The starting design was an 85-residue helical minibinder set against a sensor of an ECF-type sigma factor from Bacteroidota.

Target sequence: MKHLLTILFLICTLSLFSQQNNLTQENDGSRIEALKIAYITKKLNLSPDEAQRFWPIYNNYATEMREVRREQRRENVSELNTEEKYLRIRKKYNNEFSRVLNPDKVNTFFRSEKDFGNIVQKELSERRQLRQGLIDKDRQTR

Starting design: SMSEEESEDFESSPEYIDYLAKRAKNNIQKYKDKIAKSAEMKEIAAKMRKIISTLENDADKLTKRQIVSLGQQLLFLVLELELAA

This is the structural model for those sequences.
Amino acid sequence: MKHLLTILFLICTLSLFSQQNNLTQENDGSRIEALKIAYITKKLNLSPDEAQRFWPIYNNYATEMREVRREQRRENVSELNTEEKYLRIRKKYNNEFSRVLNPDKVNTFFRSEKDFGNIVQKELSERRQLRQGLIDKDRQTR
Amino acid sequence: SMSEEESEDFESSPEYIDYLAKRAKNNIQKYKDKIAKSAEMKEIAAKMRKIISTLENDADKLTKRQIVSLGQQLLFLVLELELAA
Repeated sequence: MKHLLTILFLICTLSLFSQQNNLTQENDGSRIEALKIAYITKKLNLSPDEAQRFWPIYNNYATEMREVRREQRRENVSELNTEEKYLRIRKKYNNEFSRVLNPDKVNTFFRSEKDFGNIVQKELSERRQLRQGLIDKDRQTR
Repeated sequence: SMSEEESEDFESSPEYIDYLAKRAKNNIQKYKDKIAKSAEMKEIAAKMRKIISTLENDADKLTKRQIVSLGQQLLFLVLELELAA
């Protein structure tokens, strides 16, 4: 459970990186990223001035979170150490976001990011389960 | 692991398309009251209904790639509606 939530959360944070950073996964990752940005924008109700200052900070946050996922895959980092790194990044950026947003909006950001991840994970998990069932059925009929 | 052809076979399969159509219909029904009150959600639901109709009534007139594309669009609309609620 926690491993799946962590991995799905990483996928969602990677998809928040602007525009074209991962060409091989661009269509789906880019769409999920756009959905996350739209969702967060709606939930935070950012003024133009807040948005201009917030989104560059968010991009740095998303980059650091994505690097934790890359390190986990490359280095086979333990789940506990990976979660510790995510928490450290969130605490660092809580301070950074607080420079441009009031406390209620900073809390809303982290809640919205969690809610977005849970919604996406639920849908992808159901799709994966169906796909695996059809693969198993196809192997039985070969 | 799946080849590109095997992935297209799955994503165009009647079983998967039926799953997507059912998920989308349930999504619309779940939020019917909110949809009635939101221009944004009405637009999302209208796009979903159009794709559902195409997949259910006209799939035999479509290529595998067209079916896969419509299914992907429907999946993201399901996510959009859920996120807008």

Every structure and outcome here was computed, and none was measured at the bench.

The binder's fourth helix laid Phe76, Leu79 and Leu83 across a hydrophobic target surface that included Ile32, Leu35, Tyr39, Phe116, Ile119 and Val120. From its first two helices, Phe10, Tyr16 and Tyr19 gathered around target Leu130. Salt bridges joined binder Glu11 to target Arg127, binder Arg23 to target Glu123, and binder Glu40 to target Lys42. Each trial was made on the working design, the best so far, and compared with it.

## Trial 1: S7E

S7E left the score essentially unchanged. Binder Ser7, in the first helix, had no lasting contact, whereas glutamate formed a salt bridge with target Arg131 as the pose shifted. The new charge pair brought no net gain, and the mutation was not kept.

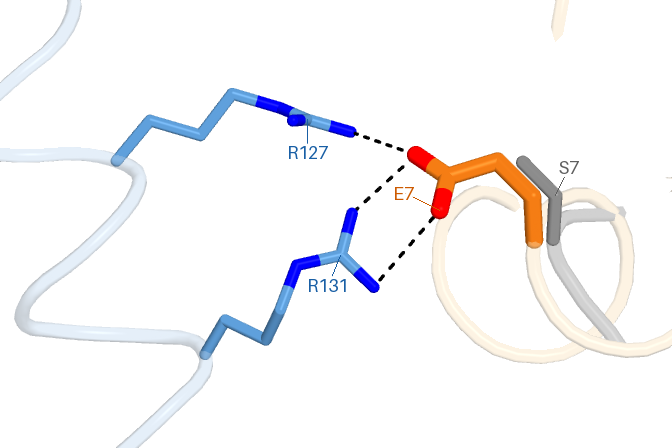
S7E near target Arg127 and Arg131, with the old binder laid onto the new pose, the old side chain gray, the new one orange and target residues blue. Only one of the repeated predictions is pictured each time, with dashes for its possible hydrogen bonds; only those that persist from model to model count as bonds in the text.

## Trial 2: S7E, E8I, E82K

Together, S7E, E8I and E82K were far superior by the score and became the working design. In the fourth helix, binder Glu82 had rested against target Ile119, while lysine formed salt bridges with target Glu123 and Glu126. Binder Glu7 again paired with target Arg131, and position 8 made no regular contact before or after. The pose shifted, bringing binder Phe10 onto target Ile135 and binder Glu15 to target Lys137. Reversing a charge beside an acidic patch was a plausible cause, although this trial did not isolate it.

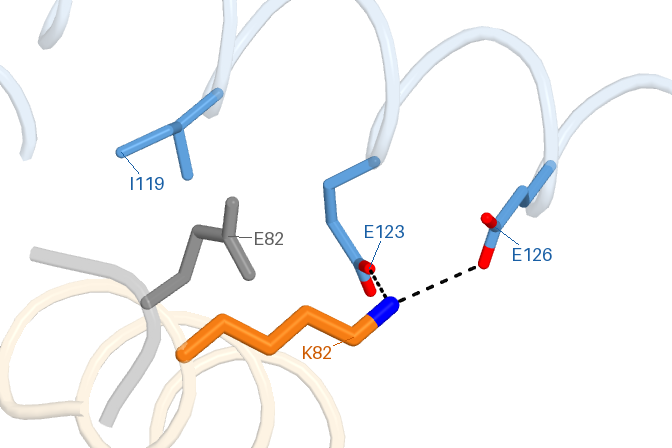
E82K with target Ile119, Glu123 and Glu126.

## Trial 3: E7P

The modelled interface deteriorated with E7P, so glutamate stayed. Proline gave up the salt bridge to target Arg131, and contacts with target Ile135 and Lys137 also disappeared. Lacking both a charge and a backbone amide hydrogen, it may have unsettled the first helix as well as removing its pairing.

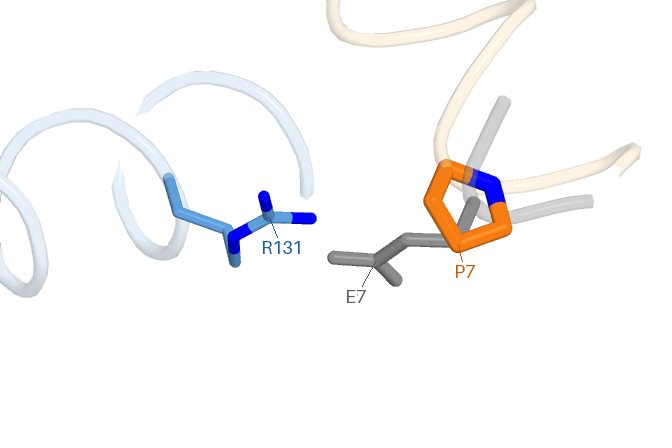
E7P beside target Arg131.

## Trial 4: L79R

L79R was far inferior by the score and was dropped. Binder Leu79, in the fourth helix, had nestled among target Leu35, Val120 and Glu123. Arginine reached target Ile32 and formed a salt bridge with Glu123, but left Val120, and the pose moved. The bridge probably could not repay the cost of placing a long, charged side chain in a largely hydrophobic site.

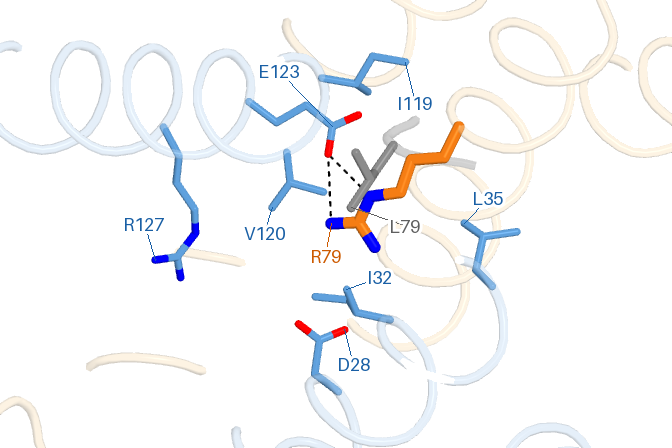
L79R among target Ile32, Leu35, Val120 and Glu123.

## Trial 5: E40L, L75F, F76L

With E40L, L75F and F76L, the modelled interface deteriorated sharply, and none was retained. Leu40, in the binder's third helix, lost the salt bridge to target Lys42. In the fourth, position 75 exchanged its packing and backbone hydrogen bond with target Arg127 for contact with Glu123. Binder Phe76 had covered target Asp28, Arg31 and Ile32, but the smaller leucine met only Arg31. The pose shifted, and any of these losses could have contributed.

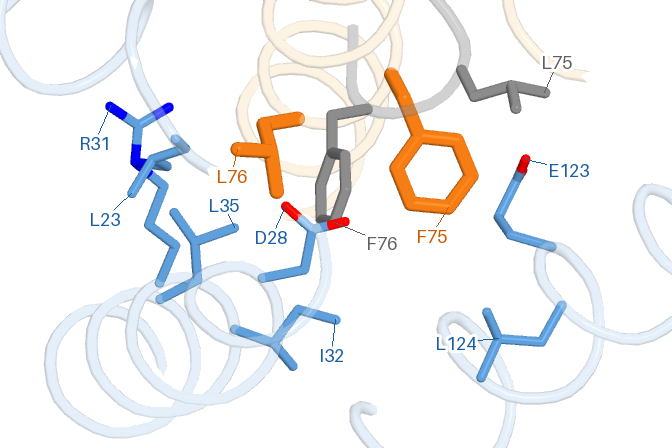
F76L and L75F with target Asp28, Arg31, Ile32, Leu35 and Glu123.

## Trial 6: E15V

E15V made no appreciable difference to the score and was not adopted. Binder Glu15, in the second helix, had leaned on target Leu134 and paired with Lys137, whereas valine only grazed Leu134. The salt bridge seemed dispensable, as charge pairs exposed to water often are.

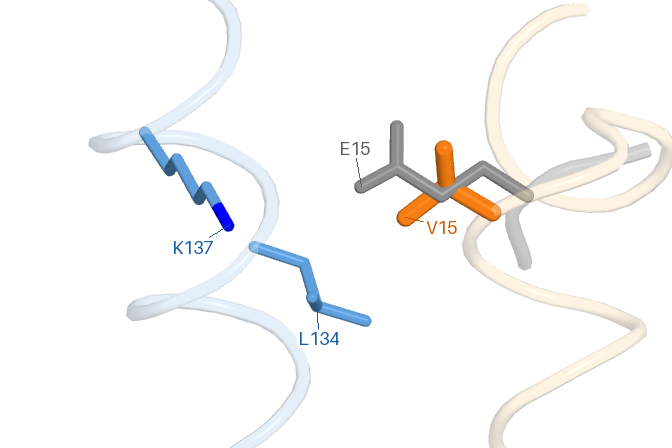
E15V beside target Leu134 and Lys137.

## Trial 7: K82S

K82S gave a far inferior design by the score, and lysine remained. The short, neutral serine lost the salt bridges to target Glu123 and Glu126 and merely brushed Ile119. The pose shifted, restoring some of the starting contacts with target Arg127. This single mutation supported the inference that a positive charge reaching the acidic patch had mattered in trial 2.

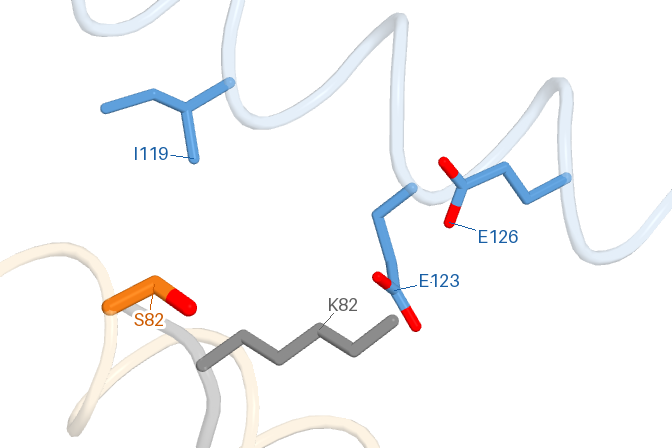
K82S with target Ile119, Glu123 and Glu126.

## Trial 8: E7F, R23A, L75V

The combination of E7F, R23A and L75V was far inferior by the score and was set aside. In a shifted pose, binder position 7 traded its bridge to target Arg131 for packing against target Leu23. Replacing binder Arg23, in the second helix, removed salt bridges to target Glu123 and Glu126 and left only a faint touch on Arg127. Binder Val75 still lay against target Arg127 but lacked the backbone hydrogen bond. The effects of these polar losses could not be separated.

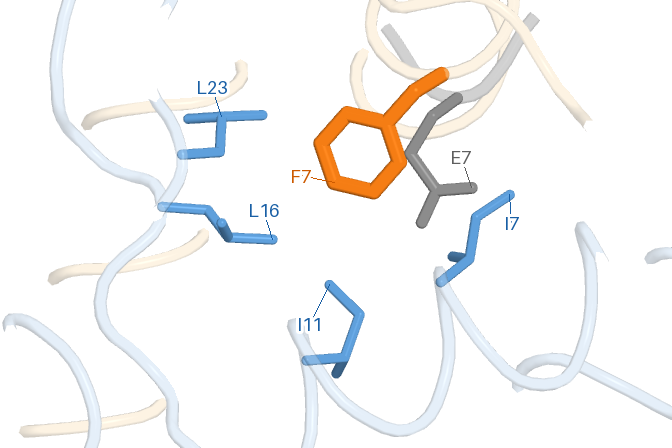
E7F with target Ile7, Ile11, Leu16 and Leu23, the old binder laid onto the new pose.

## Trial 9: E15D

The score held about level with E15D, leaving the working design as it was. Aspartate kept the charge on a shorter side chain, lost the bridge to target Lys137 and scarcely reached Leu134. Like valine, it suggested that binder position 15 contributed little.

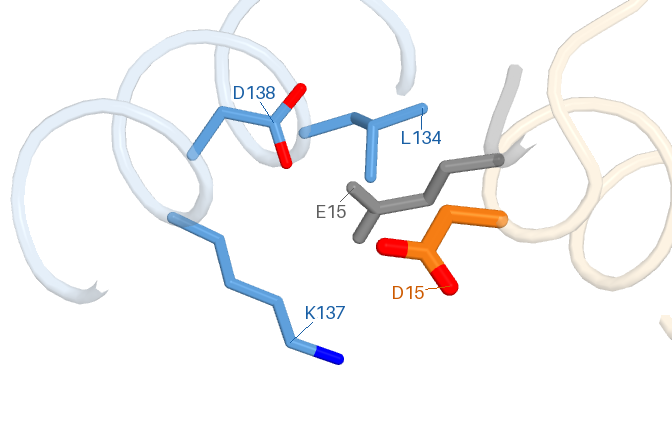
E15D near target Leu134, Lys137 and Asp138.

## Trial 10: F10M, L75V, L79Y

F10M, L75V and L79Y together made the modelled interface deteriorate greatly and were discarded. In the first helix, binder Met10 kept target Arg131 and Leu134 but lost Ile135. Binder Val75 again gave up the backbone hydrogen bond to target Arg127, and binder Tyr79 met target Ile32 in place of Val120. Arginine had also left Val120, hinting that this site suited leucine's size, though tyrosine was not tested alone.

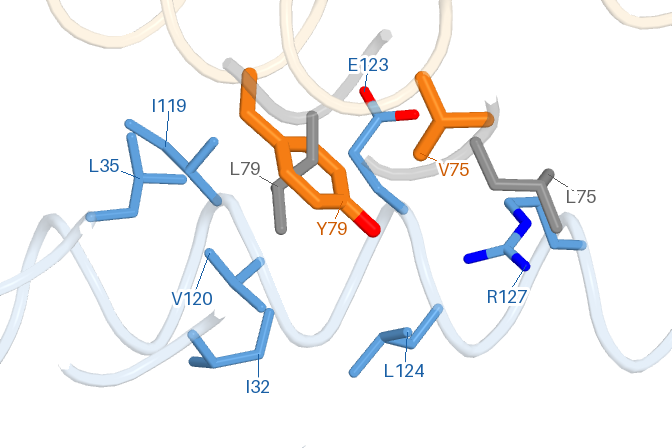
L79Y and L75V among target Ile32, Leu35, Val120, Glu123 and Arg127.

## Trial 11: E7F

On its own, E7F was far inferior by the score and was not kept. Phenylalanine lay against target Gln20 instead of pairing with Arg131. Binder Phe10 also lost target Ile135, and binder Tyr19 lost target Leu134. As with proline, removing glutamate cost contacts beyond its own, suggesting that it helped seat this end of the working design, despite having offered no gain over serine in the starting one.

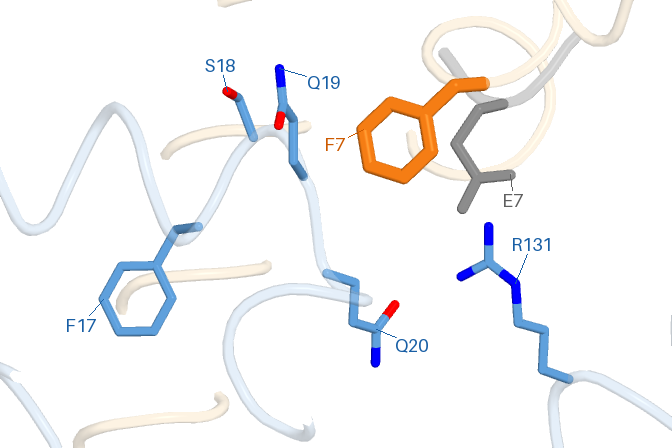
E7F with target Phe17, Gln20 and Arg131, the old binder laid onto the new pose.

## Trial 12: V78N

After V78N the modelled interface deteriorated steeply, so valine was retained. Both residues, in the binder's fourth helix, made only glancing contact with target Glu123, which did not explain the result. The pose shifted, and binder Glu15 and Tyr19 lost target Lys137 and Leu134, respectively. A polar asparagine may have disturbed the binder's own packing.

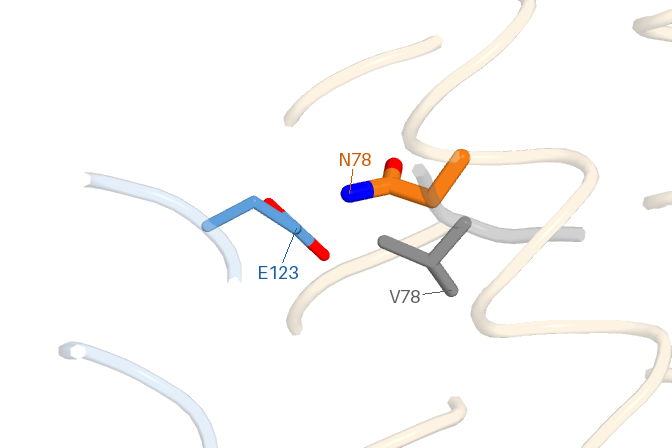
V78N beside target Glu123.

## Trial 13: Q72Y, E80W, L83Y

The variant carrying Q72Y, E80W and L83Y was far inferior by the score and went no further. Along the binder's fourth helix, Tyr72 gained contact with target Arg31, and position 80 moved from target Leu35 to Ala38. Binder Tyr83 kept target Tyr39 and Ile119 and added a backbone hydrogen bond to Lys43, but lost Leu35 and Phe116. The pose shifted, perhaps because the added aromatic bulk fitted this surface poorly.

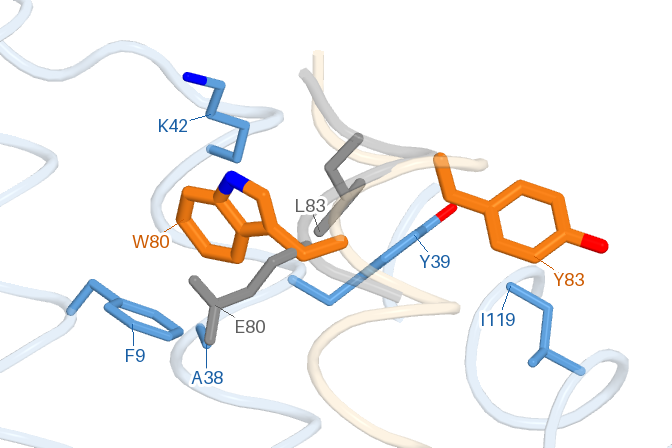
L83Y and E80W with target Ala38, Tyr39, Lys42 and Ile119, the old binder laid onto the new pose.

## Trial 14: Y19A

Y19A improved the modelled interface and was carried into the working design. Binder Tyr19, in the second helix, had touched target Leu130 and Leu134, while alanine kept only Leu130. Binder Glu15 lost target Leu134 and Lys137, and binder Phe76 lost target Asp28. These losses did not explain the gain, although a small, helix-favoring residue might have sat more comfortably against the target.

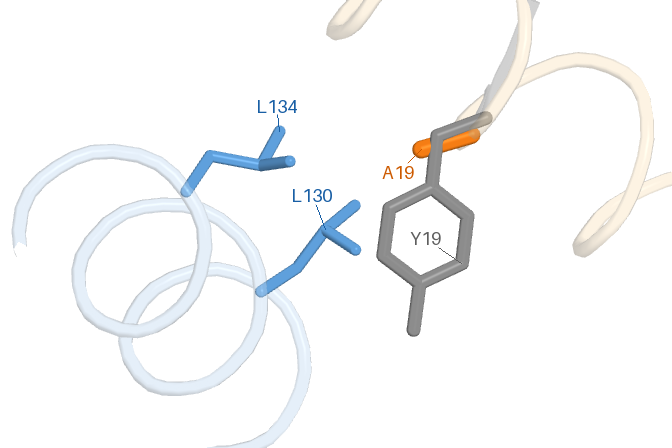
Y19A beside target Leu130 and Leu134.

## Trial 15: R23N

R23N scored on a par with the working design and was not taken forward. Binder Arg23 had bridged to target Glu123 and Glu126, but also lay near the like-charged target Arg127. Asparagine only skimmed target Leu130. Lost attraction and relieved repulsion may have balanced, especially with binder Lys82 still engaging the acidic patch.

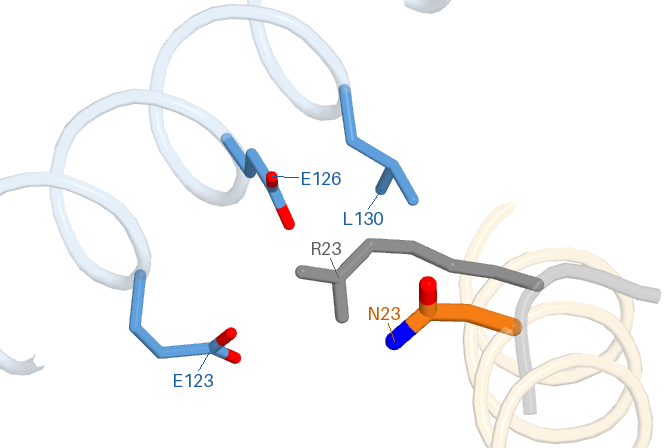
R23N with target Glu123, Glu126 and Leu130.

## Trial 16: A19Y, E80Y, K82N

A19Y, E80Y and K82N brought a large deterioration in the modelled interface and were not kept. In a shifted pose, binder Tyr19 retained target Leu130 and added packing and a hydrogen bond with Glu126. Binder Tyr80 stayed on target Leu35, while binder Asn82 lost the bridges to target Glu123 and Glu126. Earlier single mutations suggested that both losing Lys82 and restoring Tyr19 were costly, but the part played by E80Y remained unknown.

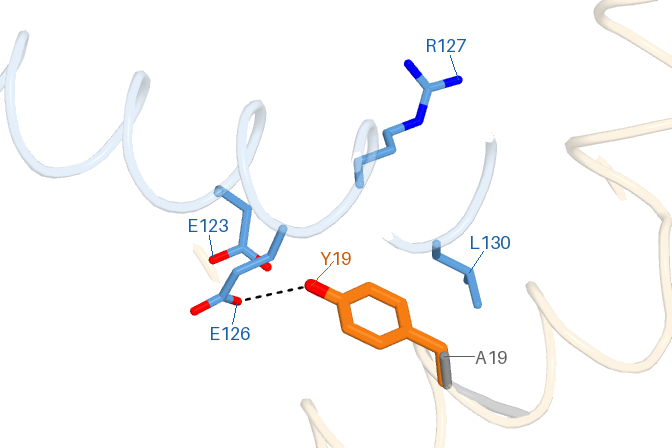
A19Y with target Glu123, Glu126, Arg127 and Leu130, the old binder laid onto the new pose.

## What the predictions favor

The best design came from trial 14. It carried S7E, E8I, Y19A and E82K, was far superior to the start by the score, and had a confidently predicted interface.

Final design: SMSEEEEIDFESSPEYIDALAKRAKNNIQKYKDKIAKSAEMKEIAAKMRKIISTLENDADKLTKRQIVSLGQQLLFLVLELKLAA

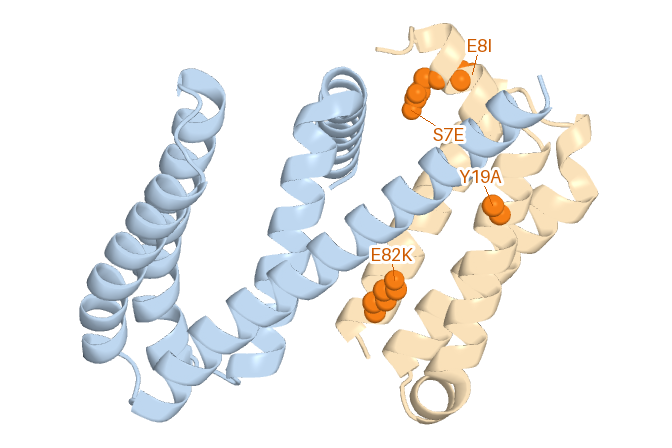
The whole final complex, with the target pale blue, the binder pale orange and side chains that differ from the start as orange spheres.

The predictions favor a hydrophobic face on the binder's fourth helix, with Leu79 against target Leu35 and Val120, and Leu83 against target Leu35, Tyr39, Phe116 and Ile119. Around it, binder Phe76 covers target Arg31 and Leu35, binder Leu75 meets target Arg127, and binder Glu40 pairs with target Lys42. Of these binder positions, only 79 was tested alone.

They also favor a long, positive side chain at binder position 82, facing target Glu123 and Glu126, and glutamate at position 7, facing target Arg131, with binder Phe10 resting nearby on target Leu134 and Ile135. Alanine is preferred to tyrosine at binder position 19, while positions 15 and 23 each tolerated losing their salt bridges.

The binder choices to avoid are proline or phenylalanine at 7, asparagine at 78, arginine at 79 and short neutral residues at 82. Extra aromatic bulk along the fourth helix also looks unfavorable, though that evidence comes only from combined mutations.